# Nanobody design against a putative Fis-like DNA-binding protein

The target is a putative Fis-like DNA-binding protein from Gammaproteobacteria. The binder is a 113-residue nanobody.

Target sequence: MGPGPANDEPAAVSSSSGERTETLGQSVTRAVQNYLGAMEEQRVDDLYELVLTQVERPLLECAMRHTGDNQSRAAELLGVSRGTLRARLKKYGML

Starting nanobody: QVQLQESGGGLVQPGGSLRLSCAASGTIISITAMGWYRQAPGKERELVASISLKGRTNYAESVEGRFTISRDNVKNTLYLQMNSLKPEDTAMYYCRDFISNSWGQGTQVTVSS

Backbone model:
């Protein structure tokens, strides 16, 4: 058995402002932990798509808002083809 | 954070029906994986029904065949149709969003003759 983990006590001590910021990775981790914890003994077969949907939808919404609903500019911003963007928007009913 | 508001509870006679609603707000993200829980006095909160992203449902054995969970992704609302109610279904009913681990404040269901 290895030694116990060094506990670098997560910065639960937030900055002096009292507002907590977490990284995107931390947010995804928390969401996955919440979901798996809630499912307990239930079958889970949708984790990848669930997480993808939670991240991709707001990403697309922000990109469209930033570009004033200009799909060509949003596709450029996202680094994808316009065709790919349109397919994703259709998936989420954002066309 | 997602905010959840239950409604539709009340007093009903055995054999009766109620439909609970849980309205989700406070986010632009559609509801996806959610569930209904209940807690009777002196007992622990127990899962009653859940629904996954793809619509797969799960029910506690004690309610299967009598309760139906569903959702309306346009209205961001989760439902629990409760039929053939029994006194043992008396409890505070809560909805839960599994992703955010958010709970509503609950709605009381009382089944009494």
């Amino acid at each position: 058995m290895g030694p116990g983990p060094a506990n670098d006590e997560p910065a639960a001590v937030s900055s002096s402002s009292g507002e907590r910021t977490e990284t995107l990775g931390q947010s995804v981790t928390r969401a996955v932990q919440n979901y798996l914890g809630a499912m307990e003994e239930q079958r889970v077969d949708d984790l990848y798509e669930l997480v993808l949907t939670q991240v991709e939808r707001p990403l697309l919404e922000c990109a469209m808002r930033h570009t004033g609903d200009n799909q060509s500019r949003a596709a450029e911003l996202l680094g994808v083809s316009r065709g790919t963007l349109r397919a994703r928007l259709k998936k989420y009913g954002m066309l | 954070q997602v905010q959840l508001q239950e409604s539709g509870g009340g007093l009903v006679q055995p054999g009766g029906s109620l439909r609970l609603s849980c309205a989700a707000s406070g986010t632009i993200i559609s509801i996806t994986a959610m569930g209904w829980y209940r807690q009777a006095p002196g007992k622990e909160r127990e899962l009653v029904a859940s629904i996954s992203l793809k619509g797969r449902t799960n029910y506690a054995e004690s309610v299967e065949g009598r309760f139906t969970i569903s959702r309306d992704n346009v209205k961001n609302t989760l439902y629990l149709q409760m039929n053939s109610l029994k006194p043992e279904d008396t409890a505070m009913y809560y909805c839960r969003d599994f992703i955010s681990n958010s709970w509503g404040q609950g709605t009381q269901v009382t089944v009494s003759s």

The site consists of two helical stretches and the loop between them. The first helix presents target N34, Y35, A38 and M39, the loop carries Q42, R43, D45 and D46, and the second helical stretch offers E49, L50, T53, Q54, R57 and E61. Numbering is sequential along each chain and follows no antibody scheme.

All structures and shifts in binding described here are computed predictions, and none is measured. Each trial alters the best design so far, called the incumbent, and is compared with it. Changes are always to the binder.

Trial 1. N58S in CDR2 is paired with I99E in CDR3. Binder N58 hydrogen-bonds to target Q42, while I99 rests against target Y35, L50 and Q54 and bonds through its backbone to target N34. The modelled interaction gets much weaker, and the starting design stays. The variant cannot be placed reliably, so its contacts are unknown. Burying a carboxylate beside tyrosine and leucine is a plausible cause, though N58S may share the blame.

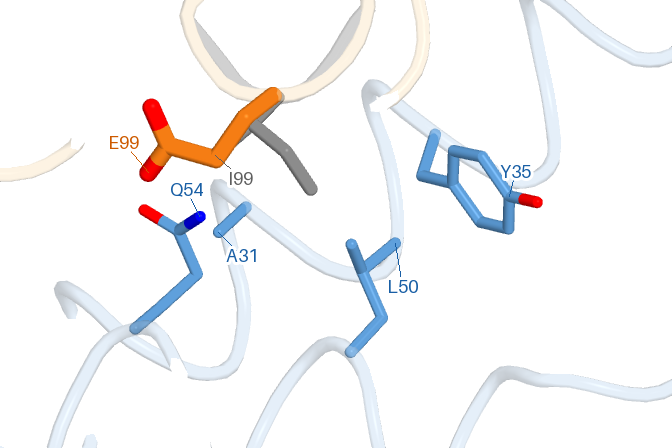
I99E, with the variant laid onto the earlier pose, showing the old side chain in gray, the new one in orange and target A31, Y35, L50 and Q54 in blue. The close-ups each come from a single predicted structure, whose polar contacts are dashed; only those that persist from model to model count as bonds in the text.

Trial 2. S52K lengthens a CDR2 serine that only grazes target D46. The modelled interaction gets stronger, making this variant the incumbent. K52 hydrogen-bonds to the backbone of target R43, although binder T32 loses its packing with target L50, and binder R56 its packing with target R43. The lysine probably helps by spanning a gap to the target loop.

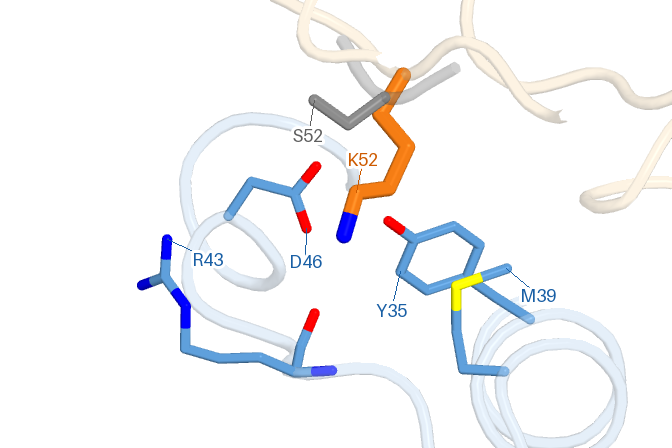
S52K with target Y35, M39, R43 and D46.

Trial 3. I28Y replaces a CDR1 isoleucine that has no consistent contact in the incumbent. The result is a stronger modelled interaction, and the change is kept. Y28 lies against target R57 and E61 and hydrogen-bonds to E61. Nearby, binder I31 gains packing with target T53 and Q54 and a backbone hydrogen bond to Q54, while binder T32 loses its bond to that residue. Tyrosine seems to suit these long, charged side chains, offering a ring for their stems and a hydroxyl for the carboxylate.

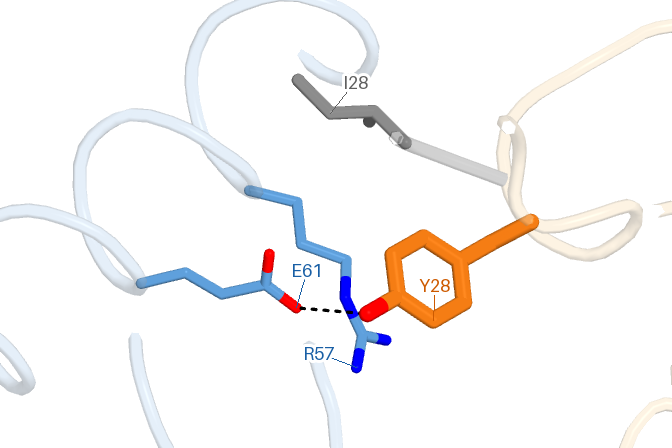
I28Y beside target R57 and E61, with the old binder laid onto the new pose.

Trial 4. S50G removes a CDR2 side chain that hydrogen-bonds to target Q42. The modelled interaction is about the same, so the incumbent keeps serine. Glycine makes no lasting contact, which suggests that this bond is worth little alone, as is common where water can substitute.

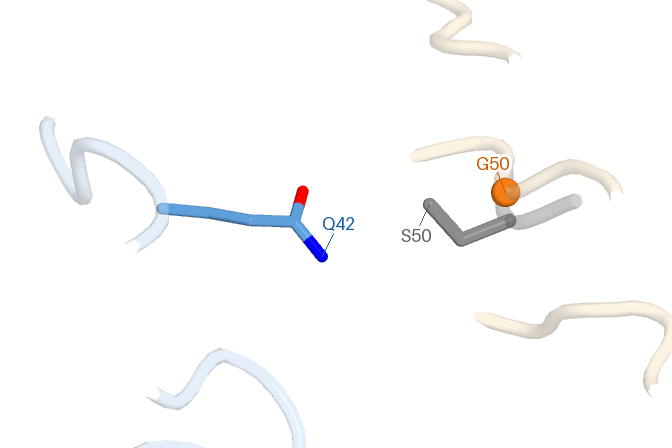
S50G with target Q42.

Trial 5. Y28F and N58P alter two hydrogen-bonding residues: binder Y28 bonds to target E61 while lying against it and R57, and binder N58 bonds to target Q42. Together they weaken the modelled interaction and are dropped. F28 keeps the packing without the bond, and P58 hardly reaches Q42. Binder S50 and F98 also lose their bonds to target Q42 and Y35, respectively, and binder L53 leaves target T53. The missing hydroxyl, a backbone disturbed by proline, or both could be responsible.

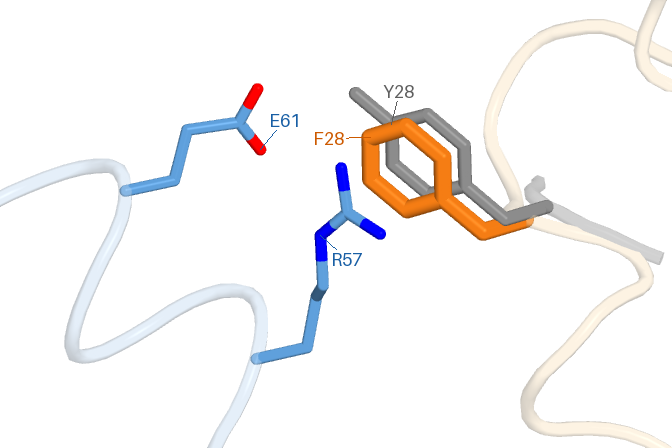
Y28F with target R57 and E61.

Trial 6. I31L in CDR1 comes with F98I in CDR3. Binder I31 touches target T53, Q54, R57 and Y92, while F98 covers target Y35, A38 and M39 and shares a backbone-to-backbone hydrogen bond with Y35. The modelled interaction becomes far weaker, and the incumbent stands. L31 keeps most of its contacts, but I98 loses M39 and the backbone bond. Binder S50, L53 and R96 each lose a contact too, while K52 picks up target M39. A branched side chain probably substitutes poorly for the broad ring, though the two changes are not separated.

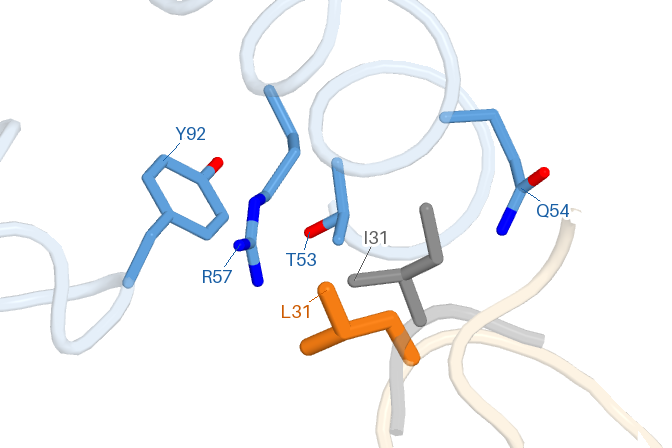
I31L with target T53, Q54, R57 and Y92.

Trial 7. L53M and I99V are both hydrophobic swaps. Binder L53 sits on target E49, L50 and T53, and I99 on target Y35, L50 and Q54. The modelled interaction strengthens, and both changes carry forward. M53 retains the same partners. V99 trades target Y35 for A31 and preserves the backbone bond to target N34, and binder K52 gains a salt bridge with target D45. A flexible methionine and a smaller valine may let the surfaces settle together better, but neither can be credited alone.

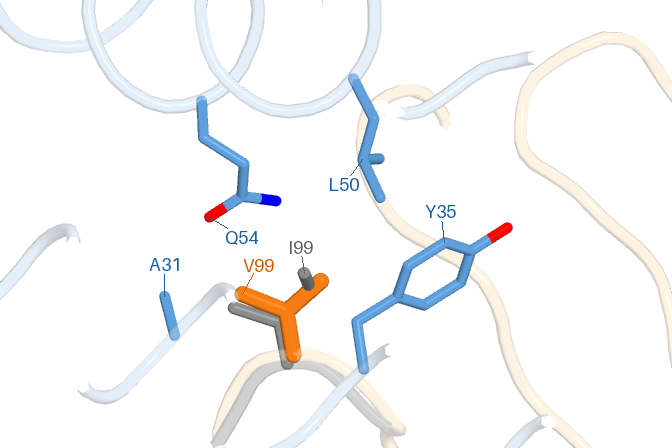
I99V with target A31, Y35, L50 and Q54.

Trial 8. F98Y and N101I both fall in CDR3, where F98 covers target Y35, A38 and M39 and N101 leans on target N34. The pair gives a weaker modelled interaction and is not kept. Y98 retains the packing and hydrogen-bonds to target Q42, but lacks the backbone bond to Y35. I101 still meets N34, and binder L47 replaces N58 against Q42. Binder V99 loses target A31 and its backbone bond to N34, so the new contacts may come at the cost of unseating CDR3.

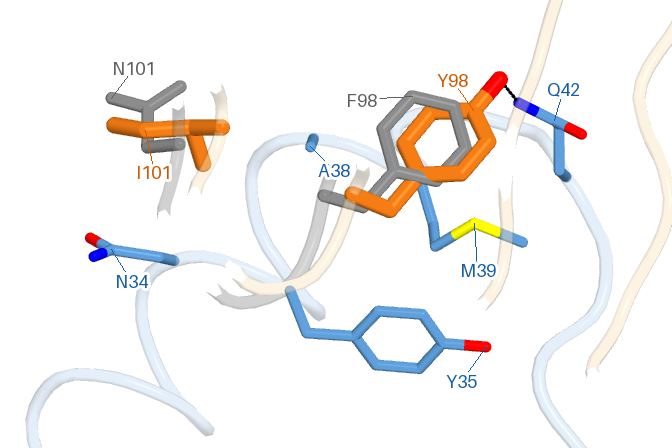
F98Y and N101I with target N34, Y35, A38, M39 and Q42.

Trial 9. N58F puts a ring in place of an asparagine that now simply rests against target Q42. The modelled interaction holds roughly level, and N58 stays. F58 touches the same glutamine and nothing more, so its extra hydrophobic surface apparently goes unused.

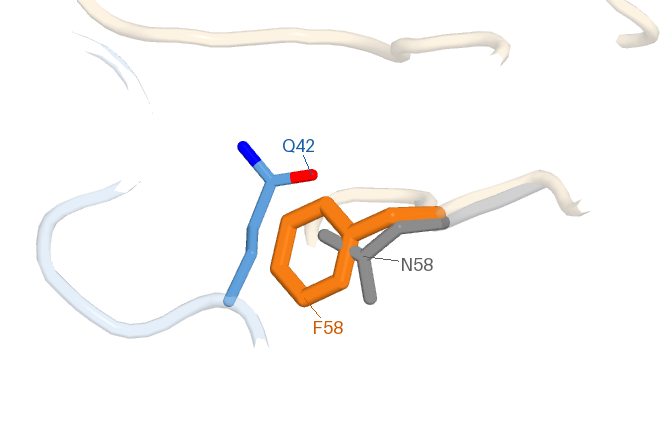
N58F with target Q42.

Trial 10. I31N and K52I shift polarity in opposite directions. Binder I31 contacts target T53, Q54 and R57, while K52 bonds to the target R43 backbone and pairs with target D45. The modelled interaction gets stronger, and this variant becomes the incumbent. N31 keeps T53 and the backbone bond to Q54, and hydrogen-bonds to R57. I52 exchanges the polar loop contacts for packing against target M39, and a salt bridge from binder K54 to target E49 disappears. Covering methionine may be worth more than exposed ion pairs, although K52I is not tested alone.

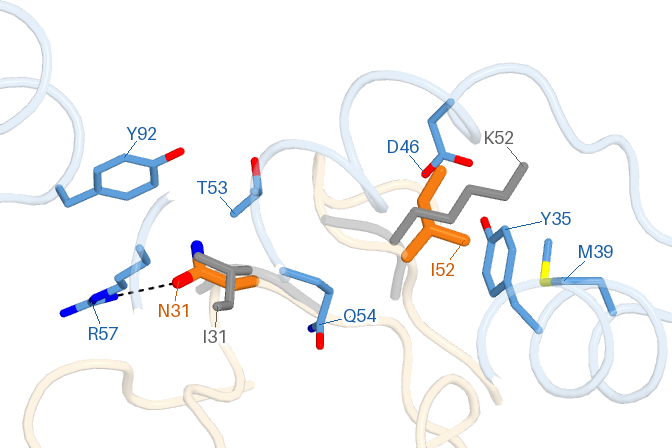
I31N and K52I with target Y35, M39, D46, T53, Q54, R57 and Y92.

Trial 11. N31Y and V99L enlarge two side chains. Binder N31 touches target T53 and bonds to Q54 and R57, while V99 fits against target A31, L50 and Q54. With both changes the modelled interaction is weaker, and neither is retained. Y31 lies against target T53, R57 and Y92 without the R57 bond, and L99 adds target Y35. However, binder Y28 loses its packing with target E61, and F98 its backbone bond to target Y35. The added bulk may push neighbouring residues out of place.

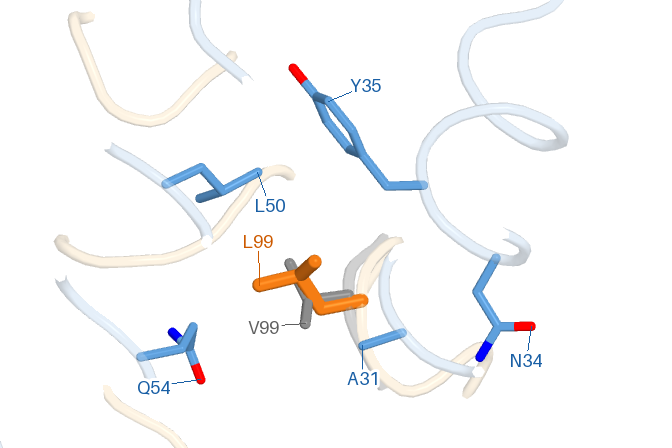
V99L with target A31, N34, Y35, L50 and Q54.

Trial 12. S30P is combined with N101H. Binder S30 only brushes target R57, and N101 rests on target N34. The modelled interaction weakens sharply, leaving the incumbent in place. P30 has no stable contact, H101 still meets N34, and binder V99 gains target Y35. In CDR1, Y28 loses all contact with target E61, and N31 its bond to target R57. That pattern suggests proline reshapes the loop, though histidine may also contribute.

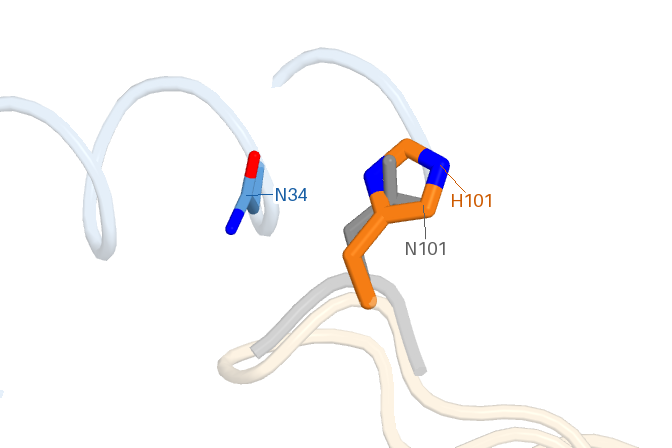
N101H with target N34.

Trial 13. N31G strips away the side chain that touches target T53 and hydrogen-bonds to target R57. There is little difference in the modelled interaction, and N31 remains. Glycine keeps only the backbone bond to target Q54, implying that the asparagine's side-chain contacts are dispensable.

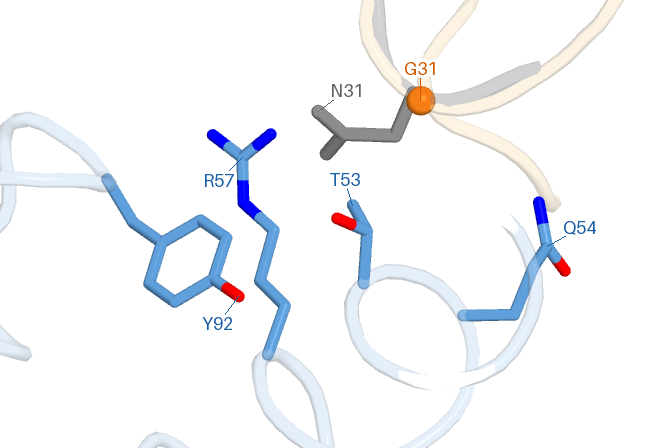
N31G with target T53, Q54, R57 and Y92.

Trial 14. N31T puts a short, branched residue at the same position, where asparagine meets target T53, Q54 and R57. The modelled interaction is essentially unchanged, as is the incumbent. T31 preserves the T53 contact and the Q54 backbone bond but not the bond to R57, further evidence that the latter adds little.

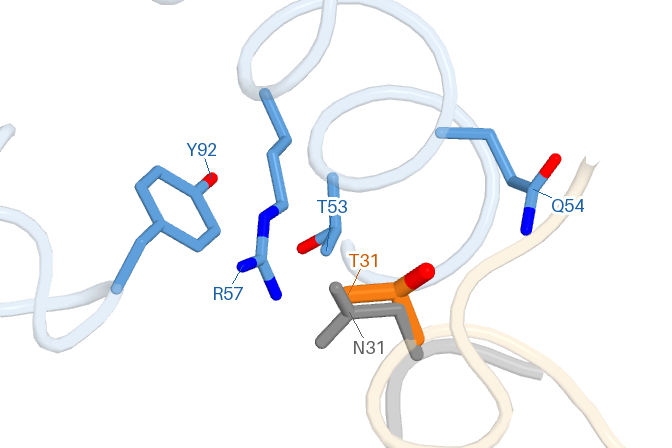
N31T with target T53, Q54, R57 and Y92.

Trial 15. T27I replaces a CDR1 threonine in marginal contact with target Q54. The modelled interaction stays about where it is, and the change is not adopted. I27 finds no regular partner, probably because it lies at the edge of the interface.

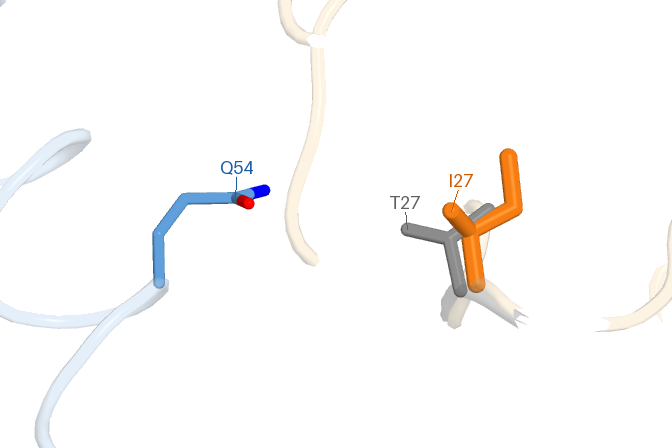
T27I with target Q54.

Trial 16. N101V makes the CDR3 residue beside target N34 hydrophobic. This weakens the modelled interaction, so asparagine stays. V101 still touches N34, but binder F98 no longer lies against target Y35. Asparagine may support the shape of CDR3 or better suit its polar neighbour. Either reading fits the paired trials with isoleucine and histidine here.

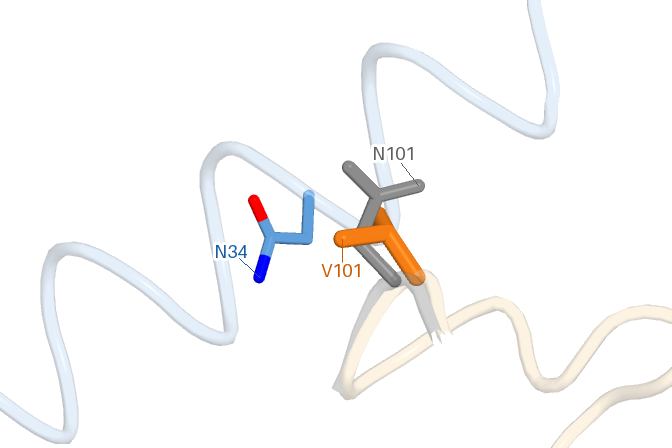
N101V with target N34.

Trial 17. R56Q and S100R remove an arginine from CDR2 and add one to CDR3. Binder R56 forms a salt bridge with target D45 and bonds to the backbone of target R43, despite their like charges, while S100 skims target N34. The modelled interaction gets weaker, and both changes are discarded. Q56 holds no contact, R100 only grazes target N34 and Q54, and binder F98 loses its backbone bond to target Y35. Releasing the target loop is a likely cost, though R100 may also disturb CDR3.

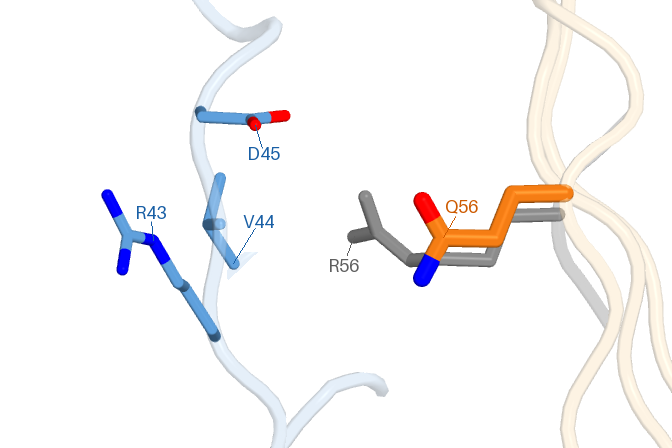
R56Q with target R43, V44 and D45.

Trial 18. R96I shortens a CDR3 residue that lies against target A38. The modelled interaction comes out weaker, and R96 is retained. I96 makes no dependable contact, binder I52 leaves target M39, and binder F98 loses both its packing and its backbone bond with target Y35. The arginine therefore seems to help position other binder residues, beyond its own modest contact.

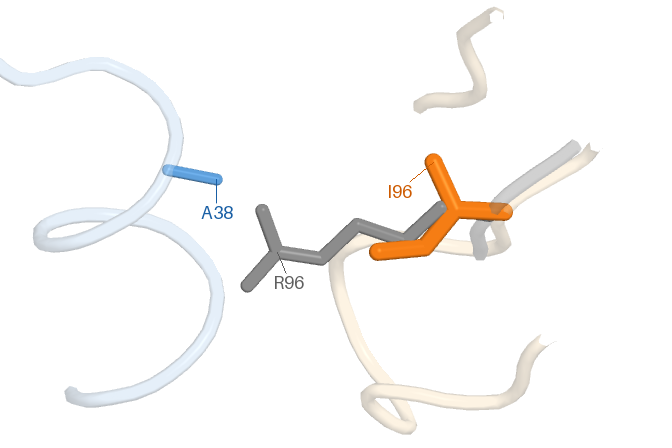
R96I with target A38.

The best design is the incumbent from trial 10, carrying I28Y, I31N, S52I, L53M and I99V relative to the start. Its modelled interaction is much stronger than the starting nanobody's, and its interface is predicted with confidence.

Final nanobody: QVQLQESGGGLVQPGGSLRLSCAASGTYISNTAMGWYRQAPGKERELVASIIMKGRTNYAESVEGRFTISRDNVKNTLYLQMNSLKPEDTAMYYCRDFVSNSWGQGTQVTVSS

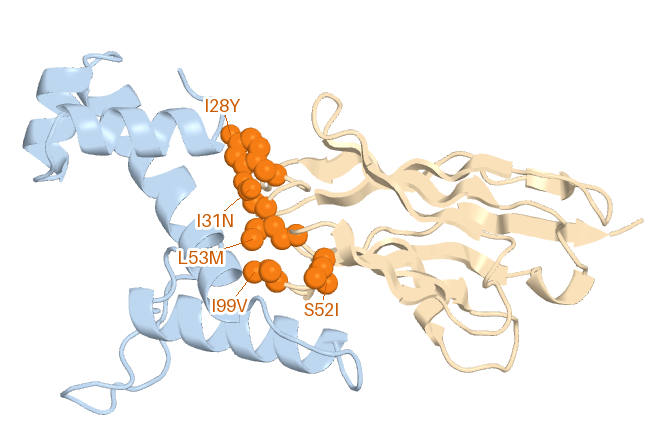
The whole final complex, with the target in pale blue, the binder in pale orange and the side chains that differ from the start as orange spheres.

The predictions favor a closely fitted CDR3 against the target's first helix. Phenylalanine at binder position 98 covers target Y35, A38 and M39, and its backbone bond to Y35 is missing from many variants with weaker modelled interactions. A compact hydrophobic residue at 99, valine in the best design, meets target A31, L50 and Q54. Binder R96 and N101 are worth preserving, since a single hydrophobic replacement at either weakens predicted binding.

Around this core, the predictions favor tyrosine at binder position 28 against target R57 and E61, and arginine at 56 for the target loop at R43 and D45. Position 52 appears to benefit from more reach than serine offers, whether lysine toward the loop or isoleucine toward target M39. Methionine at 53 is a suitable cover for target E49, L50 and T53. Binder positions 27, 31, 50 and 58 tolerate the single changes tried, with 31 bonding to target Q54 through its backbone whatever the side chain.

The predictions disfavor charge or leucine at binder position 99, replacement of F98 or R56, and proline at 30 or 58, although each of these cautions rests on paired changes. They also give little reason to pursue a new side-chain contact if it displaces the CDR3 backbone from target N34 and Y35.